# Mutating a minibinder against acyl carrier protein phosphodiesterase

The target is acyl carrier protein phosphodiesterase from Flavobacteriales.

Target sequence: MNYLAHSYLAFTDEQIVGQFLEDVIPNRDRFSFPEKIQQGITLHREIDTFTDAHPEISEAKKIFSPLVRLYAGAFVDVSMDYFLANSLADEVLKNHAERVYRVLRKYQEMLPEKLIRMVDGMEKDNWLYNYKEDWGIKYSMQNVLNKAKYLEKDLPVFELFLANKPQLQKHFDRFFPDLFEYAQKVNSEF

Starting binder: SFFKDDEDLRRQIRVDFDILLKKHPDVTKEIIEDVANELRHLPGLEPYSKILEEEEQKFKREVLGL

In silico complex, binder last:
């Protein structure tokens, strides 16, 4: 899953922080954080493990793999944030984005500089809100292409997404309720 | 998974390395290792790190004589 889904599947402010930390810290450093932040790191890992094993995610990957091969999971992750953003009422999404930015700023002294720079860009360009827009997903998919070491930068991944949007929506609709239930179960066991 | 079995995954990894050689016919050991490291960190591929390492070593032997 990507930034919107990970922040949405956090049940406390500290868990939001832990969700974002997982991508930028070495595994050995996870225990140096307060317990509720460590819960966010655990949620992030459990979400990714559950997602990567889910049959609907495997089917969604087959839409992208002819074009992007082993990178398919990265484009599915971005696609799922588009559908999550569009599944929320506009005010709910807006308030969630603003809360995430506020929480990450509140805990900024605990964050690696790389994450602080990401938060600067994310807040400035309102990434979490703009995932609902076709142009927002186009931009995010181009960023994945630009970071890939051996993929061409001009692969038509956004056009592939648009052509398959109804089918990808069905995969999200069948997948996300299972993921949400799983994340609630993990949280209840803390 | 979007691949059928371990042999299908090996075939897809081989395709990725063949594309690398086509783009960079003067490919080095360091480039091969760097691409393999990127692949093992992609979503859903971490459990297959041993298969990735095996295919990486095969590619080094075939292309570089290592």

Every structure and binding change here is a computer prediction, not an experimental observation.

## Step 1: L45I

Would you keep or drop L45I, in a loop of the starting binder?

Result: Drop it; predicted binding suffers.

Leucine rests against target L70, whereas isoleucine only grazes it, and binder D16 loses its packing on L70 too. The two side chains are equally large, so shape probably matters here. The starting design remains the parent, the best so far, on which each new mutation is made.

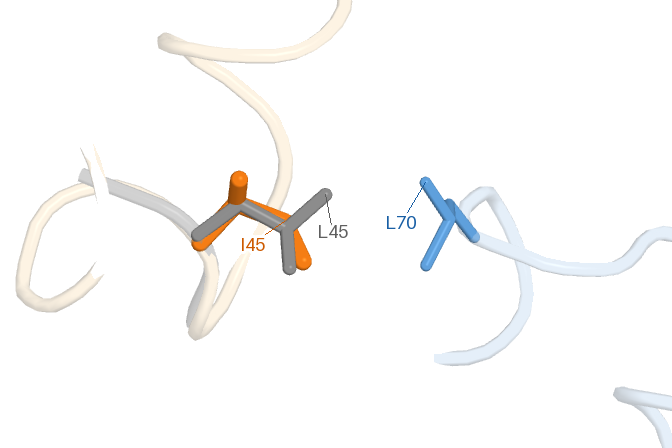
L45I beside target L70, with the old side chain gray, the new one orange and target residues blue. These views use one predicted model apiece and draw its polar contacts as dashes; the discussion ignores those that don't recur across predictions.

## Step 2: L42N

Is L42N, in the same loop, a favourable change?

Result: No, it is predicted to be very unfavourable.

Leucine lies against target L70 and Y71. With asparagine, the binder cannot be placed reliably, so there are no new contacts to examine. A short, polar side chain is probably a poor match for this greasy patch.

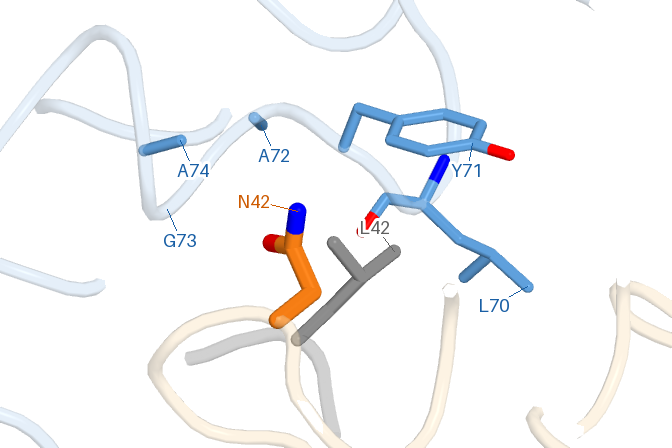
L42N with target L70, Y71 and A72 to A74.

## Step 3: I13N and L42Q

How would you characterise the effect of I13N in helix 1 together with L42Q?

Result: Unfavourable; modelled binding falls sharply.

In the parent, I13 just brushes target L70, while L42 covers L70 and Y71. The variant has no trustworthy bound position. Another polar replacement for L42 is suspect after step 2, but the two mutations cannot be separated.

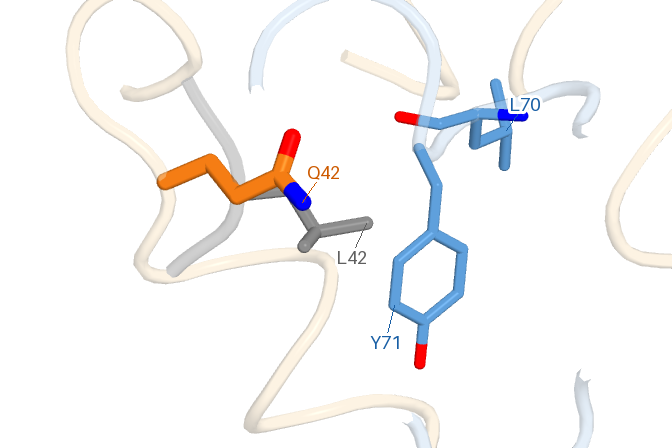
L42Q with target L70 and Y71, the variant overlaid on the parent's pose.

## Step 4: V35F

Should V35F, in helix 2, be avoided?

Result: No, it greatly boosts predicted binding.

Both side chains touch target Y150, but phenylalanine offers the tyrosine a broad aromatic surface, which probably fits more snugly. Binder D34 now also packs against Y150, and binder E38 against target A148. The gain comes despite binder K23 approaching the similarly positive target R69. V35F joins the parent.

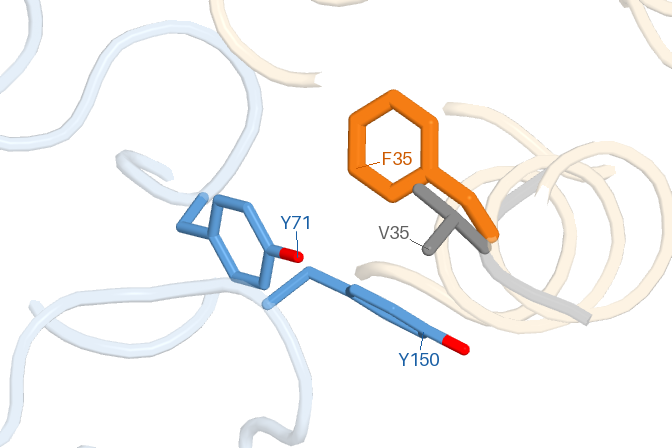
V35F with target Y71 and Y150.

## Step 5: D34R

Is D34R, next door in helix 2, one to keep or drop?

Result: Drop it; computed binding is much weaker.

Aspartate forms a salt bridge with target K149, and both hydrogen-bonds to and packs against target Y150. Arginine retains only a glancing contact with Y150. Reversing the charge likely spoils the match with the positive lysine.

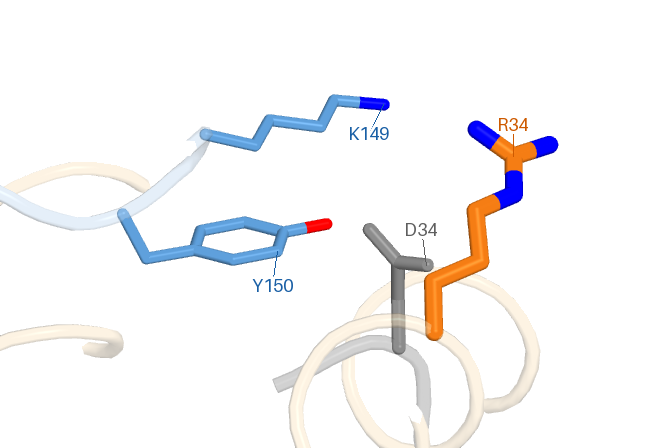
D34R with target K149 and Y150.

## Step 6: E38Y

Could you say whether E38Y, also in helix 2, favours binding?

Result: It does not; the predicted loss is large.

Glutamate hydrogen-bonds to target Y71 and to the backbone of K149 and Y150, while packing against Y71, A148 and K149. Tyrosine leans on A148 and Y150 but makes none of those bonds. New hydrogen bonds from binder S1 and Q12 apparently cannot replace that network.

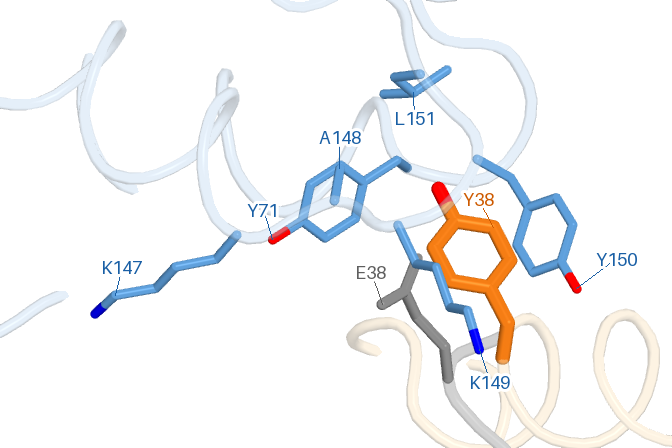
E38Y with target Y71 and K147 to L151.

## Step 7: F35T

What is the effect of F35T in helix 2?

Result: Strongly unfavourable; predicted binding suffers.

Threonine still touches target Y150, but binder D34 loses its hydrogen bond to that residue, and binder E38 its bond to the Y150 backbone. Valine and threonine, both small and branched, trail phenylalanine, suggesting that the large ring helps seat its neighbours.

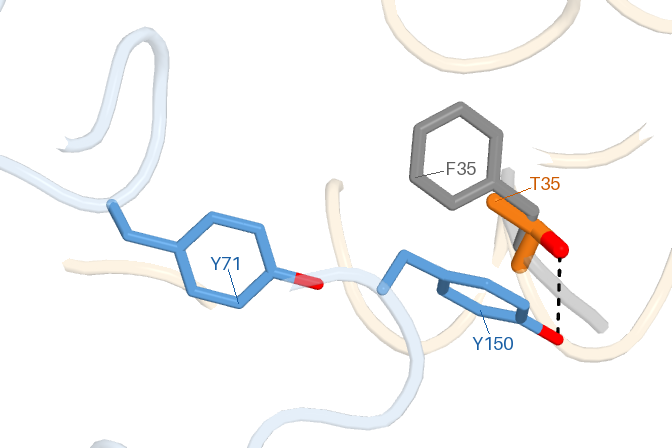
F35T with target Y71 and Y150.

## Step 8: E38I

Should we steer clear of E38I in helix 2?

Result: Yes, modelled binding drops steeply.

Isoleucine packs against target Y71, K149 and Y150, but its side chain cannot form glutamate's hydrogen bonds. As with tyrosine, simply touching this site seems insufficient without the carboxylate.

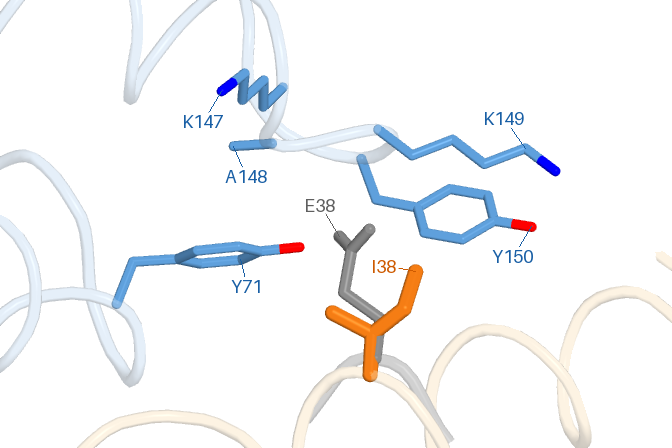
E38I with target Y71 and K147 to Y150.

## Step 9: E38V and L42Y

Would you keep or drop the variant combining E38V and L42Y?

Result: Drop it; predicted binding is far worse.

No dependable complex emerges. Valine cannot supply the hydrogen bonds of E38, and tyrosine may be too bulky for leucine's place on target L70 and Y71. Either mutation, or both, could be responsible.

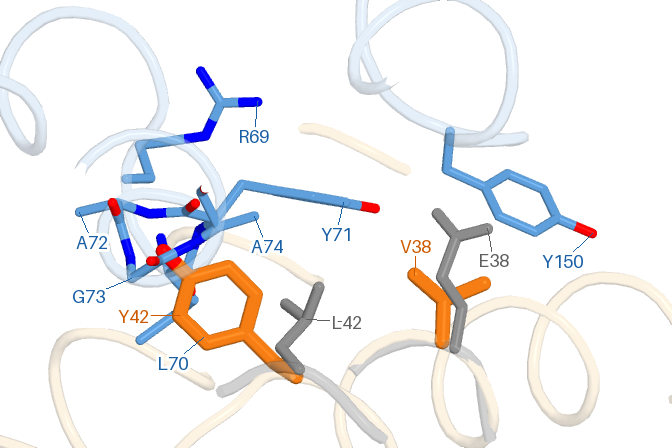
E38V and L42Y near target R69 to A74 and Y150, the variant overlaid on the parent's pose.

## Step 10: D16E

Is D16E, in helix 1, good for binding?

Result: Yes, it is predicted to be favourable.

Glutamate preserves aspartate's salt bridge with target R69 and its packing on R69 and L70. It adds a hydrogen bond to the L70 backbone, plausibly because it reaches one carbon farther. Meanwhile, binder K23 loses both its like-charge encounter with R69 and a salt bridge to target E152. The parent now carries V35F and D16E.

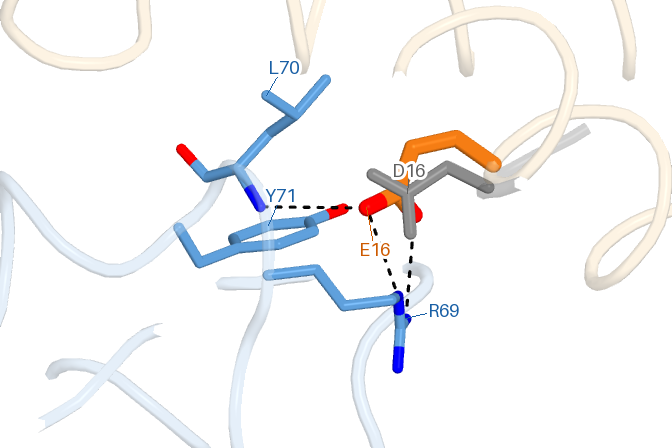
D16E with target R69, L70 and Y71.

## Step 11: P43A

How would you describe the effect of the loop mutation P43A?

Result: Unfavourable; computed binding weakens.

Proline sits against target G73, A74 and D77, whereas alanine contacts Y71. Binder L42 shifts from target L70 to K147 and A148, L45 leaves L70, and G44 loses its backbone hydrogen bond to target D52. Proline's rigid ring probably holds this loop in place.

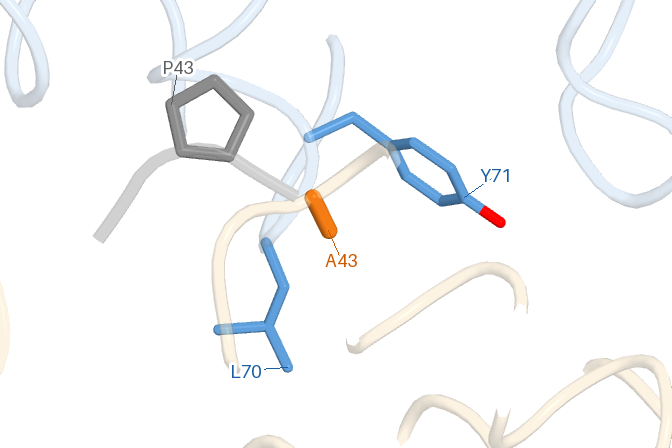
P43A with target L70 and Y71, the parent overlaid on the variant's pose.

## Step 12: L66I

Should L66I, at the binder's C-terminus, be avoided?

Result: Not necessarily; it is predicted to be about neutral.

Neither side chain makes lasting contact with the target, which likely explains the indifference. The parent keeps L66.

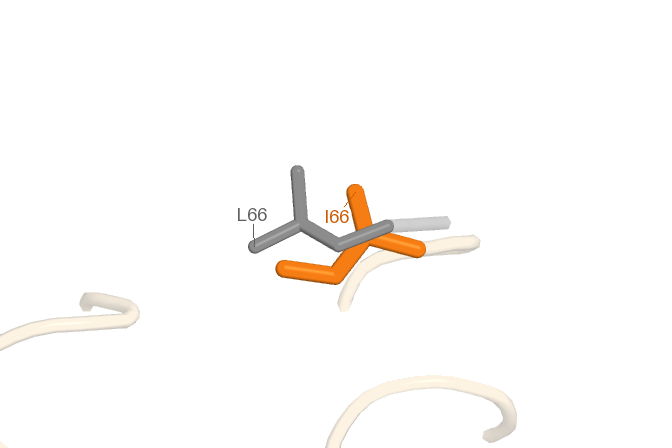
L66I, with no target residue near enough to draw.

## Step 13: L39R

Keep or drop L39R, in helix 2?

Result: Drop it; expected binding suffers badly.

Like leucine, arginine packs against target Y71, and it adds hydrogen bonds to Y71 and the Y150 backbone. But it also brings a positive charge near target R69. Repulsion, and the cost of shielding a charge from water, probably outweigh the new bonds.

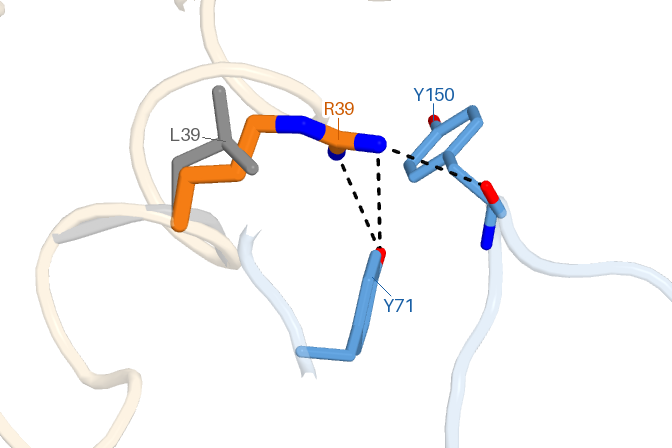
L39R with target Y71 and Y150.

## Step 14: I13F

Does I13F, in helix 1, favour binding?

Result: It is roughly neutral, with predicted binding neither helped nor harmed.

Phenylalanine settles against target L70, which isoleucine hardly reaches, and binder F3 joins it. However, binder F2 and L42 come off L70, and S1 loses its hydrogen bond to target S58. Gains and losses seem to cancel, and the parent keeps I13.

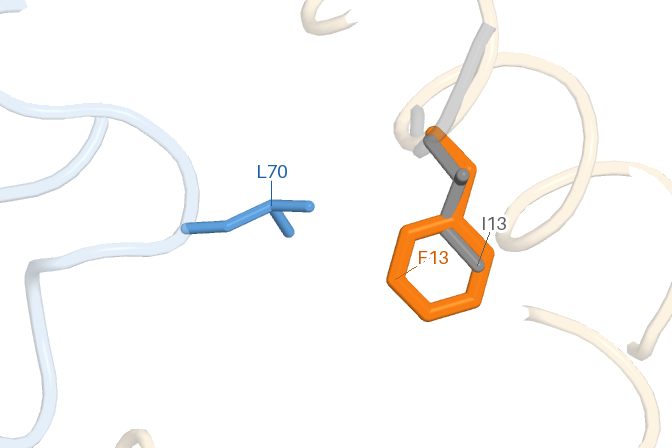
I13F with target L70.

## Step 15: F2E

How would you characterise F2E, in the N-terminal loop?

Result: Neutral; modelled binding is essentially unaltered.

Phenylalanine spreads across target K61, K62, S65 and L70, while glutamate touches only K61. The contacts do not explain why this costs so little, though a negative charge near two lysines may compensate. F2 stays.

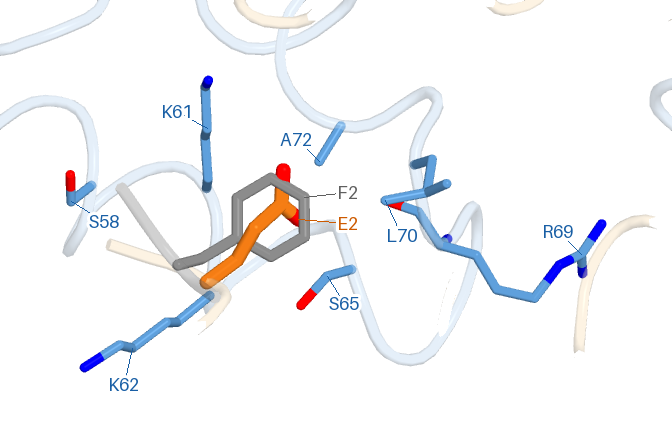
F2E with nearby target residues, including K61, K62, S65 and L70.

## Step 16: F3W and Q12R

Should F3W in the N-terminal loop, paired with Q12R in helix 1, be avoided?

Result: No, the pair boosts predicted binding.

F3 has no persistent target contact, but the larger tryptophan reaches target L70. Arginine packs against L70 as glutamine does, and binder K23 regains its salt bridge with target E152. Fuller coverage of L70 may help, but neither mutation is tested alone. Both enter the parent.

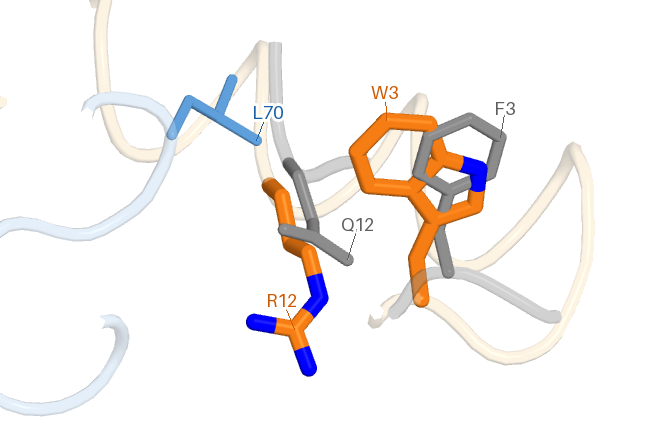
Q12R and F3W with target L70.

## Step 17: S1P and R12P

Would you keep or drop S1P, at the N-terminus, combined with R12P?

Result: Drop the pair; predicted binding declines.

S1 makes a backbone hydrogen bond to target S58, which proline merely skims. P12 still touches target L70, but binder F2 loses contact with L70 and S65. Proline may also distort helix 1, though the blame cannot be divided between the mutations.

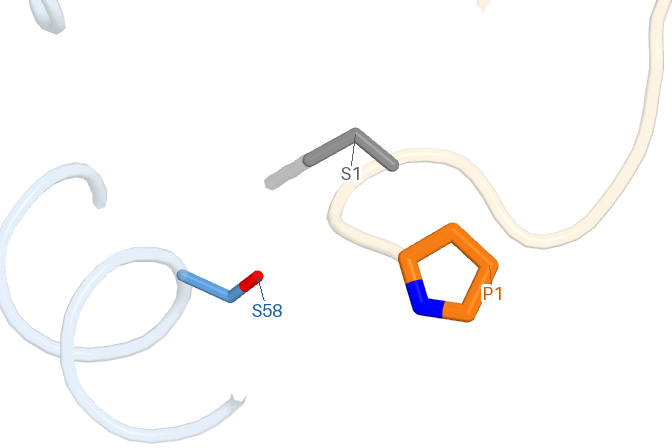
S1P with target S58, the parent overlaid on the variant's pose.

## What this target wants from a binder

The best design carries F3W, Q12R, D16E and V35F. It is predicted to bind far better than the start, with a confidently modelled interface.

Final binder: SFWKDDEDLRRRIRVEFDILLKKHPDVTKEIIEDFANELRHLPGLEPYSKILEEEEQKFKREVLGL

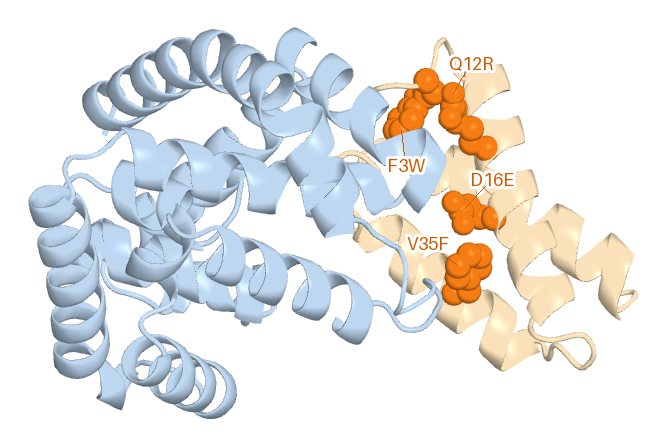
The final complex, with the target pale blue, the binder pale orange and side chains that differ from the start as orange spheres.

The predictions favour hydrophobic cover for target L70, Y71 and Y150. That means an aromatic ring at binder position 35 and leucines at 39, 42 and 45, with P43 apparently bracing the loop. W3 and R12 add to the design as a pair, both resting on L70.

Around this core, they favour well-placed acidic side chains. Binder E16 pairs with target R69 and reaches the L70 backbone, D34 pairs with K149, and E38 ties Y71 to the backbone of K149 and Y150.

They argue against arginine at binder positions 34 and 39, small side chains at 35, trading away the carboxylate at 38, and polar residues at 42. Positions 2, 13 and 66 each tolerate one tested substitution. Against this target, an extra contact appears to help only when its shape and charge suit the surroundings.